How does a binder grip a helical surface covered in long, charged side chains? This site mixes glutamates and an aspartate with arginines, and offers only a few nonpolar residues, such as L31, A30 and A67. Water competes for every polar group, so an interface here has to balance pairing charges against burying them.

The target is a KfrA N-terminal DNA-binding domain-containing protein from Hymenobacter, possibly just one domain of it: MEQNTNEPTEFQQILQRLGTGNTVVRDTIALLAERGLKVSRSAMYQALDGRSNRRELIEAFLETAEAEFERRRQVRERAARLINNA

The starting binder is a nanobody (VHH): QVQLVESGGGSVQAGGSLRLSCAASGSTSSIRVMGWFRQAPGKEREGVAALTTRFGTTYYADSVKGRFTVSLDNAKNTVYLQMNSLKPEDTALYYCAATYGPLLSRFLRGEDVYWGQGTQVTVSA

This is the structural model for those sequences.
């Protein structure tokens, strides 16, 4: 449940790989709201930091992050095709 | 990335029905939202109906609720739009659309959406 506070959680590591300026936390909150669950930004970060045990928040976060990585993959494929078809 | 091919458009008299189909191919396993937009001459493109692939949440524009039904055949990667009780104001170019993001709201704003070529629906009085 609690982790060593000097080590980032796996969810914080995902955020680092997404980079600054990503919208994944905001989009996760929006996704949960579309599903009928209103969650504050603070509650999301408590879950991502391992300070709360709310599986539904983590699952929505992982779903949103997975979709963003897939979107990035598709953009890279499109760019590669433009380069190869020039 | 995904390719989308629409079919089923045509001309009908008011009160008639049409069924649009949209077959997805390519990178289909990661699609999270599919649906339909339309654009009438001189108007902005608008979302008509959509559904999420994981949770099954549906959206319908107010102007089509009760008349149009969106459905998905996951085995065929095909989304359908059943259009009943058609009206002349339903005349438009209908576009199939898909996105890899799970949010209906972003999809309906047209953000990060892949588009089909469109199929014409014409409803005469």
């Amino acid at each position: 449940m609690e982790q060593n506070t000097n080590e980032p959680t796996e969810f914080q590591q995902i955020l680092q790989r997404l980079g600054t300026g990503n919208t994944v936390v905001r989009d996760t909150i929006a996704l949960l709201a579309e599903r009928g669950l209103k969650v504050s930004r603070s509650a999301m970060y408590q879950a991502l930091d391992g300070r709360s045990n709310r599986r539904e928040l983590i699952e929505a976060f992982l779903e949103t992050a997975e979709a963003e990585f897939e979107r990035r993959r598709q953009v890279r494929e499109r760019a590669a095709r433009l380069i190869n078809n020039a | 990335q995904v390719q989308l091919v629409e079919s089923g458009g045509g001309s009908v008299q008011a009160g008639g029905s049409l069924r649009l189909s949209c077959a997805a191919s390519g990178s289909t396993s990661s699609i999270r939202v599919m649906g339909w937009f339309r654009q009438a001459p001189g108007k902005e493109r608008e979302g008509v109906a959509a559904l999420t692939t994981r949770f099954g949440t549906t959206y319908y524009a107010d102007s089509v609720k009760g008349r149009f039904t969106v459905s998905l055949d996951n085995a065929k990667n095909t989304v359908y739009l059943q259009m009943n009780s058609l009206k002349p104001e339903d005349t438009a170019l209908y576009y199939c659309a898909a996105t890899y993001g799970p949010l209906l709201s972003r999809f309906l704003r047209g953000e990060d959406v892949y588009w089909g070529q469109g199929t014409q629906v014409t409803v005469s009085a």

Every structure and outcome here is a computed prediction, with no laboratory measurement behind it. Numbering runs sequentially along each chain and follows no antibody scheme. Substitutions are always in the binder, and each design is compared with the working design, the best so far.

## Positions 54 and 102

R54 in CDR2 rests against target E63, and P102 in CDR3 against target L31. What does R54T+P102M do to binding?

It impairs predicted binding. M102 reaches target L31, E63 and A67, while T54 only grazes target R35. Losing a positive charge near E63 or proline's stiffness may outweigh the extra reach.

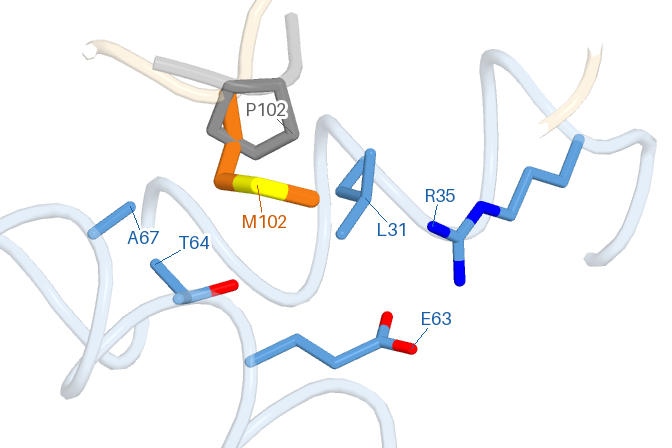
P102M near target L31, E63 and A67, with the old side chain gray, the new one orange and target residues blue. Only one of the repeated predictions is pictured each time, with dashes for its possible hydrogen bonds; a bond that most other predictions lack is treated as absent in the text.

## Positions 100 and 106

In CDR3, Y100 lies against target E70 and Q74, and R106 forms a salt bridge with target D27. Does Y100F+R106E improve on the working design?

No, predicted binding is on a par, so nothing is carried forward. F100 keeps the Q74 contact, and E106 puts a negative charge beside D27. Either the salt bridge matters little or the substitutions offset each other.

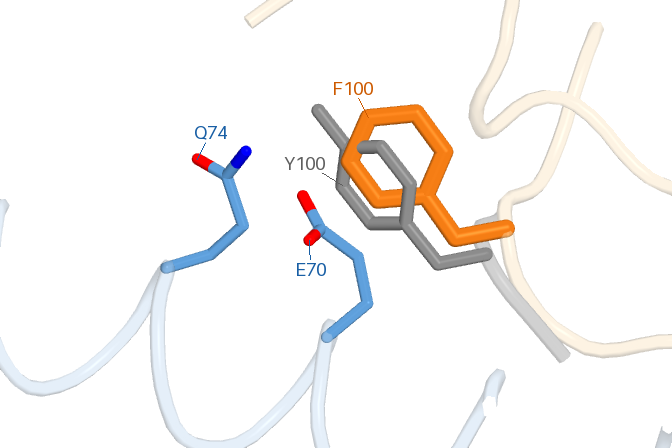
Y100F beside target E70 and Q74.

## Position 104

L104 in CDR3 hydrogen-bonds to target E34 through its backbone. Would L104F be a gain or a loss?

A predicted loss. The binder has no reliable placement on the target, so contacts cannot say why the ring does poorly in this sequence.

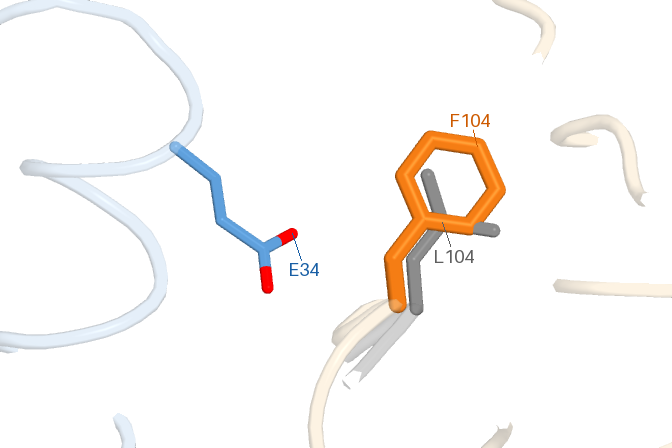
L104F beside target E34.

## Positions 103 and 104

L103 in CDR3 nestles against target D27, A30 and L31, next to L104 and its backbone bond to E34. Which way does L103N+L104P shift affinity?

Sharply downward in the prediction, with no trustworthy pose. Asparagine puts a polar group on a largely nonpolar patch, and proline lacks a backbone NH to offer E34. Either could be responsible.

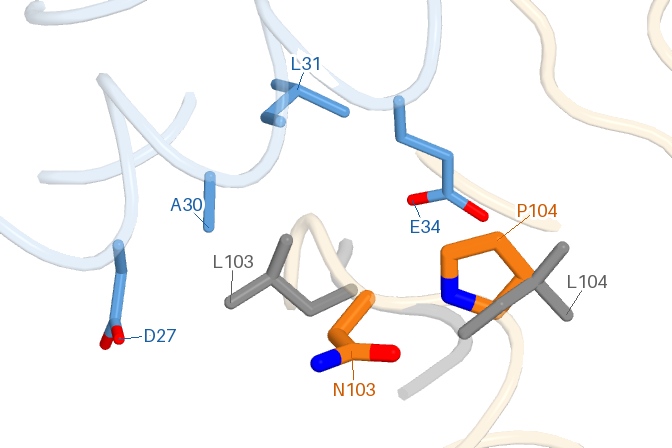
L103N+L104P near target D27, A30, L31 and E34.

## Positions 32 and 114

R32 in CDR1 makes a salt bridge with target E66, and Y114 in CDR3 brushes target Q74. How does R32H+Y114L affect binding?

It weakens modelled binding. H32 merely skims target E63, and L114 finds no lasting partner. Shorter and mostly uncharged, histidine is probably a poor stand-in near these glutamates, though losing the tyrosine may also matter.

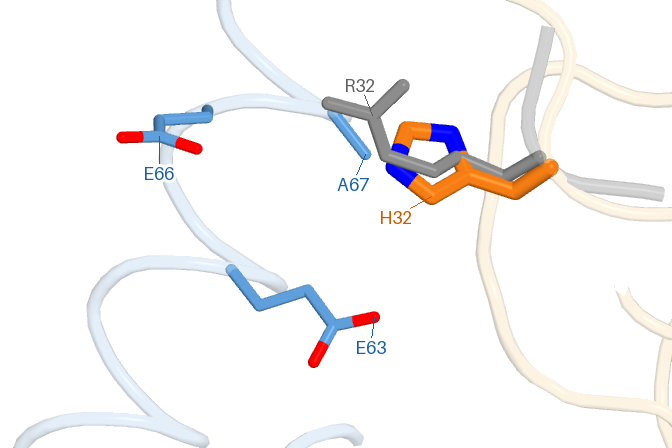
R32H near target E63, E66 and A67.

## Positions 55 and 103

F55 in CDR2 leans on target R35, and L103 covers target D27, A30 and L31. Does F55L+L103N bind better than the working design?

No, computed binding declines steeply, and the pose is uncertain. Both designs with L103N fare badly, which casts suspicion on it, although this one also removes a ring that can lie along arginine.

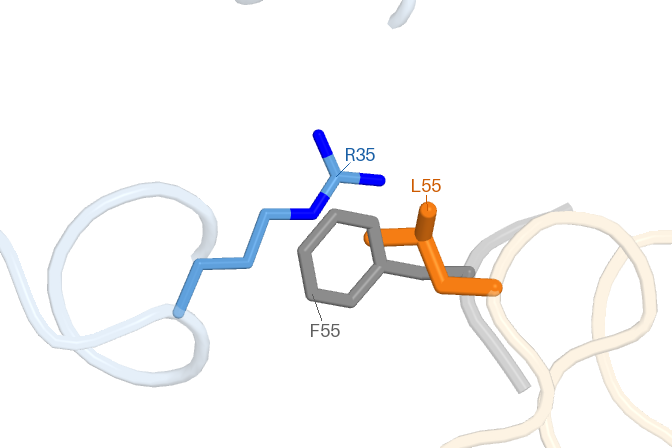
F55L beside target R35, with the variant laid onto the earlier design's pose.

## Position 103

L103 sits on the helix carrying target D27, A30 and L31. Is L103I a gain or a loss?

A large predicted loss, with no dependable pose. Isoleucine matches leucine in size and greasiness but branches nearer the backbone, so the patch seems to select for shape.

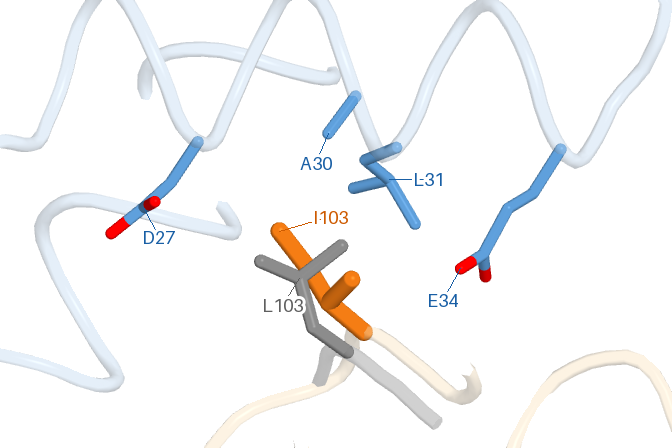
L103I near target D27, A30, L31 and E34.

## Positions 30 and 32

In CDR1, S30 touches target E70 and R32 pairs with target E66. In which direction does S30R+R32K move affinity?

Far downward, the model predicts, and it cannot place the binder with confidence. Positive charge ought to suit these glutamates, but R30 may be crowded near target R73, or K32 may pair less well.

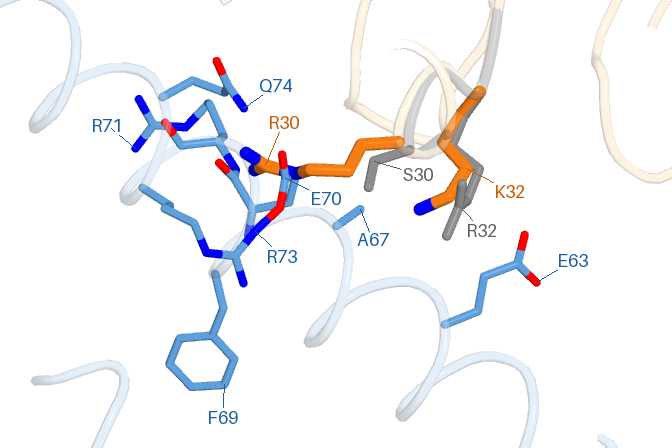
S30R+R32K near target E63, E70 and R73, with the variant laid onto the earlier design's pose.

## Positions 55 and 100

F55 lies on target R35, and Y100 on target E70 and Q74. What does F55Y+Y100F do to binding?

It enhances predicted binding and becomes the working design. Y55 stays on R35 and F100 on Q74. Binder S30 gains a hydrogen bond to E70, while R32 loses its salt bridge with target E66. One ring gains a hydroxyl and the other sheds one; neither can take sole credit.

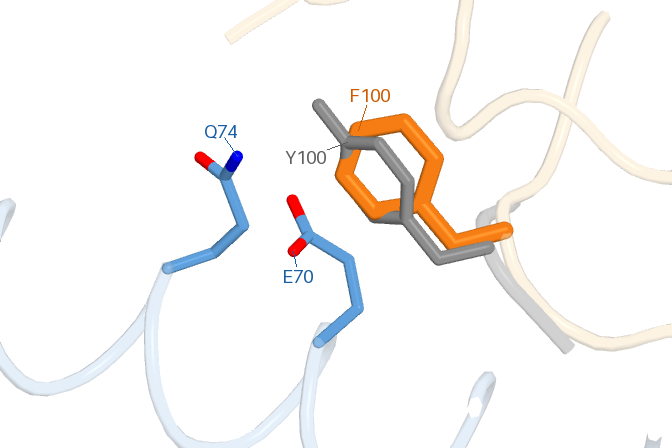
Y100F beside target E70 and Q74.

## Positions 101 and 106

G101 in CDR3 hardly reaches target A67, and R106 pairs with target D27 while sitting near target R26. Does G101F+R106K improve binding?

Yes, modelled binding improves, and both substitutions are carried forward. F101 settles against target A67, E68 and R71, while K106 only brushes D27. Binder F100 also reaches A67, and R54 forms a salt bridge with target E63. The ring plausibly fills space that glycine leaves empty, though lysine's share is unknown.

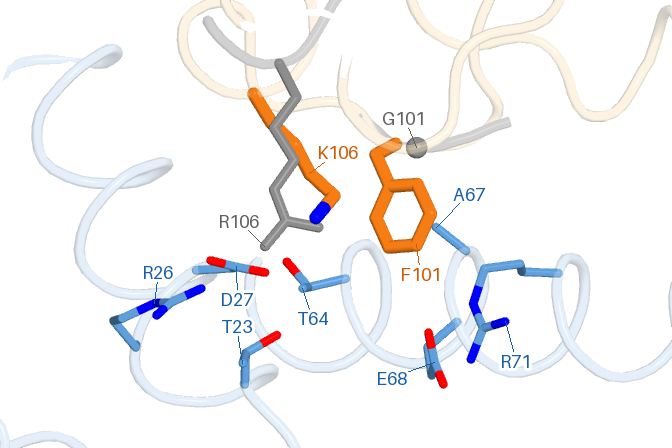
G101F+R106K near target R26, D27, A67, E68 and R71.

## Positions 32 and 103

R32 now only grazes target E66, and L103 contacts target D27, A30, L31 and E34. Would R32F+L103F be a gain or a loss?

A heavy predicted loss, leaving no credible pose. F103 may be too bulky for a spot that seems shaped for leucine, and F32 would set a nonpolar ring near glutamates.

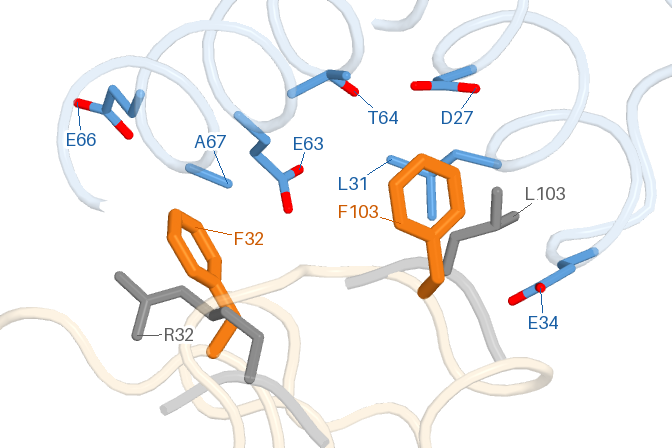
R32F+L103F near target D27, L31, E63 and E66.

## Position 104 again

L104 still holds target E34 through its backbone. Which way does L104F shift affinity in the current working design?

Upward; predicted affinity rises, and this becomes the working design. F104 keeps the backbone bond, while Y55 eases off target R35 and L103 off E34. These contacts do not explain the gain. The same substitution hurts the starting design, so its effect apparently depends on the rest of the binder.

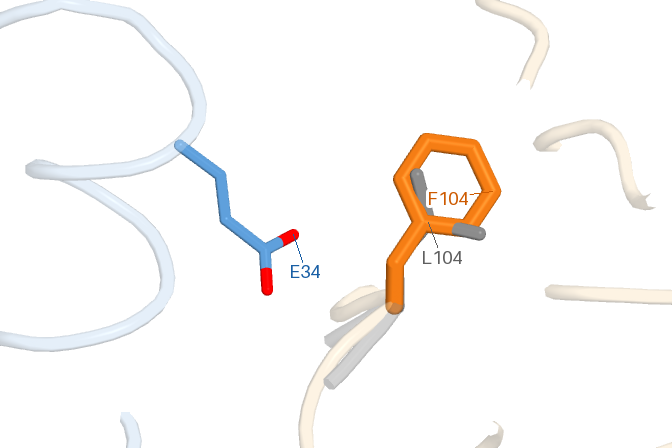
L104F beside target E34.

## Position 27

S27 in CDR1 hydrogen-bonds to target Q74. What does S27G do to binding?

It leaves predicted binding about the same, and S27 stays. Glycine makes only faint contact with Q74, while F101 picks up target T64. A hydrogen bond that water can replace is probably worth little.

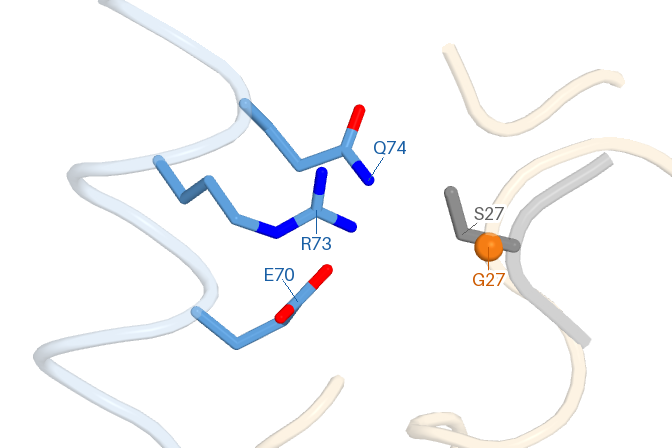
S27G near target E70, R73 and Q74.

## Positions 55 and 101

Y55 now just skims target R35, and F101 lies against target A67, E68 and R71. Does Y55F+F101G beat the working design?

No, computed binding falls a long way. F55 also skims R35, but G101 keeps only a trace of contact with A67, and F100 loses A67 and R71. Removing the ring at 101 is the likelier cause, although it is not isolated here.

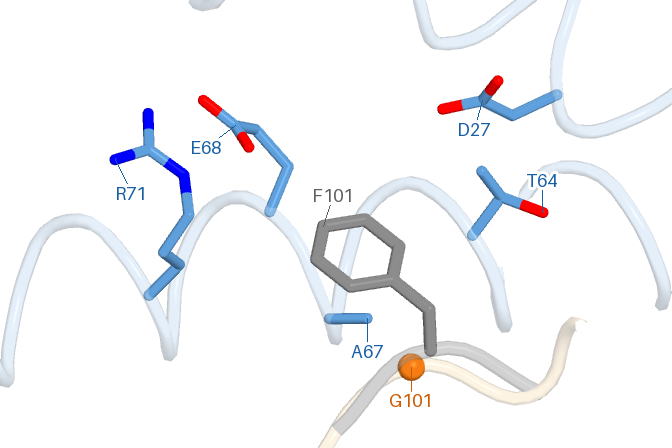
F101G near target A67, E68 and R71.

## Position 104, a third look

F104 meets target E34 through its backbone. Is F104K a gain or a loss?

A large loss in the model. K104 keeps the bond and lies against E34 without forming a salt bridge. Binder K106 loses the salt bridge it has in the working design with target D27, and F100 leaves target R71. The ring may help set the loop's shape in a way lysine cannot.

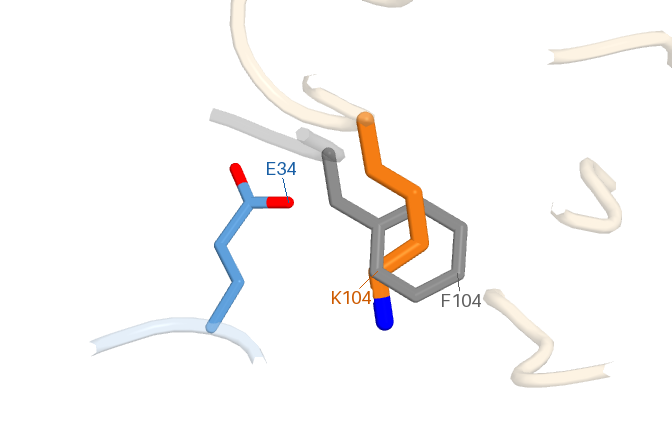
F104K beside target E34.

## Positions 30 and 104

S30 rests on target E70, and F104 bonds to target E34. Where does S30R+F104M take affinity?

Downward; affinity is expected to drop. R30 forms a salt bridge with E70 but comes close to the positive target R73. M104 keeps the backbone bond, while F100 loses target A67 and R71. Repulsion or a shifted CDR3 may outweigh the new charge pair.

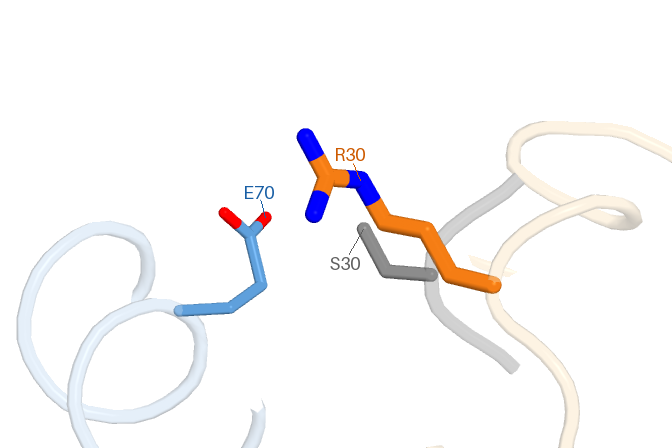
S30R beside target E70.

## Position 101

F101 fits against target A67, E68 and R71. How does F101Y affect binding?

It greatly impairs predicted binding. Y101 gains a hydrogen bond to E68 but no longer lies on R71, and F100 loses A67. Accommodating the hydroxyl seems to disturb both rings at a cost the new bond cannot repay.

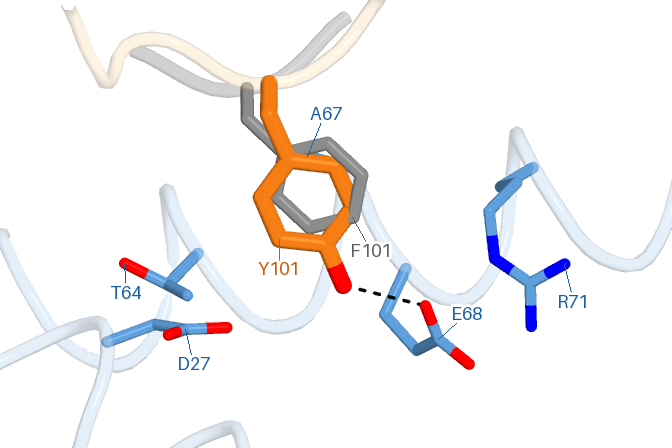
F101Y near target A67, E68 and R71.

## Positions 30 and 104 again

S30 touches target E70, and the F104 backbone holds target E34. Does S30A+F104S improve on the working design?

No, predicted binding declines sharply, and no pose is convincing. Alanine removes a hydroxyl near E70, and serine strips bulk from CDR3. The latter fits the other results at 104, but the two cannot be separated.

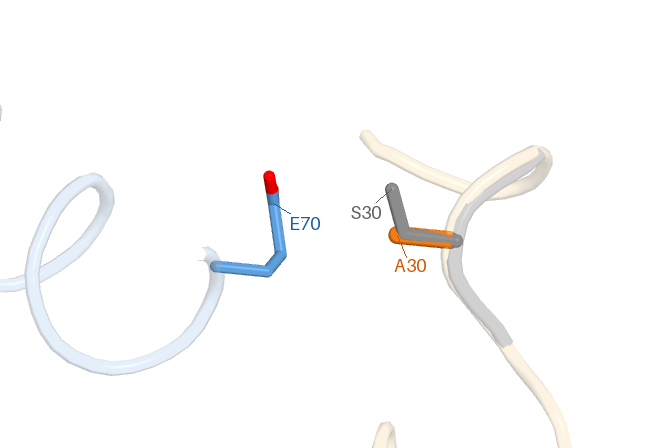
S30A beside target E70, with the variant laid onto the earlier design's pose.

## Positions 102 and 114

P102 sits between target L31 and E63, and Y114 lightly touches target Q74. Would P102F+Y114L be a gain or a loss?

A large predicted loss, without a reliable pose. Phenylalanine may crowd the gap between the helices or loosen the loop. Y114L also appears in an earlier losing design, so it may share the blame.

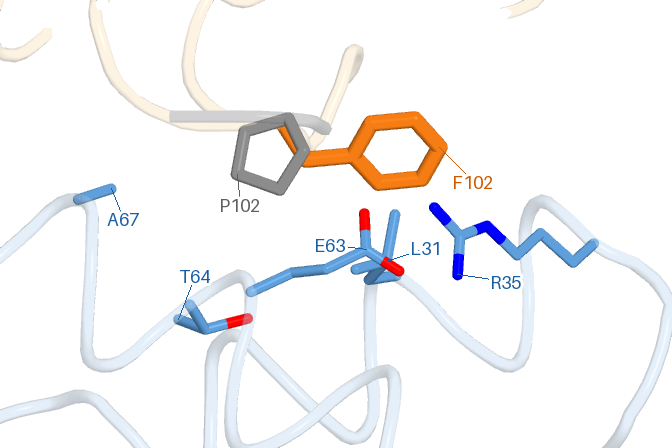
P102F near target L31, R35 and E63, with the variant laid onto the earlier design's pose.

## What this target wants

The best design carries F55Y+Y100F+G101F+L104F+R106K. It has a confidently modelled interface and is predicted to bind far better than the start.

Its sequence is: QVQLVESGGGSVQAGGSLRLSCAASGSTSSIRVMGWFRQAPGKEREGVAALTTRYGTTYYADSVKGRFTVSLDNAKNTVYLQMNSLKPEDTALYYCAATFFPLFSKFLRGEDVYWGQGTQVTVSA

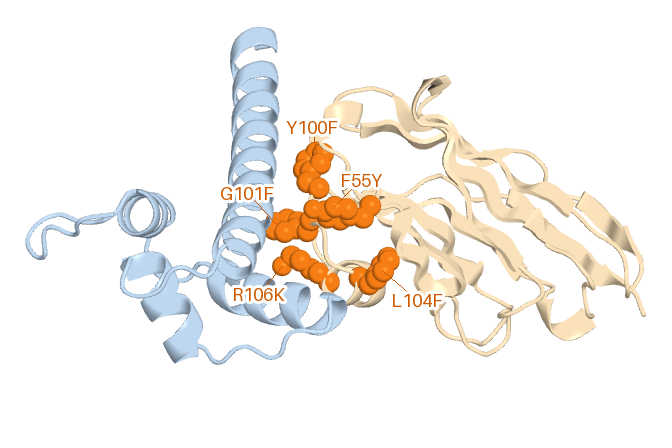
The whole final complex, with the target pale blue, the binder pale orange and side chains that differ from the start as orange spheres.

The predictions favor a closely fitted, nonpolar CDR3. Binder F100 and F101 cover target A67 and the neighbouring E68, E70, R71 and Q74, probably using the carbon stretches of those long side chains. Compact P102 bridges target L31 and E63, and leucine is the preferred shape at 103, against target D27, A30 and L31. Target E34 takes hydrogen bonds from S105 and the backbone at 104, where phenylalanine is favored only alongside the other substitutions.

Around this core, binder R54 and K106 pair with target E63 and D27, and small S30 sits by target E70. The S27 hydrogen bond appears dispensable.

The predictions argue against reshaping L103, adding a hydroxyl at 101 or putting lysine at 104. With less certainty, they also disfavor bulk at 102 and arginine at 30. On this charged surface, they reward close packing more consistently than an added hydrogen bond or salt bridge.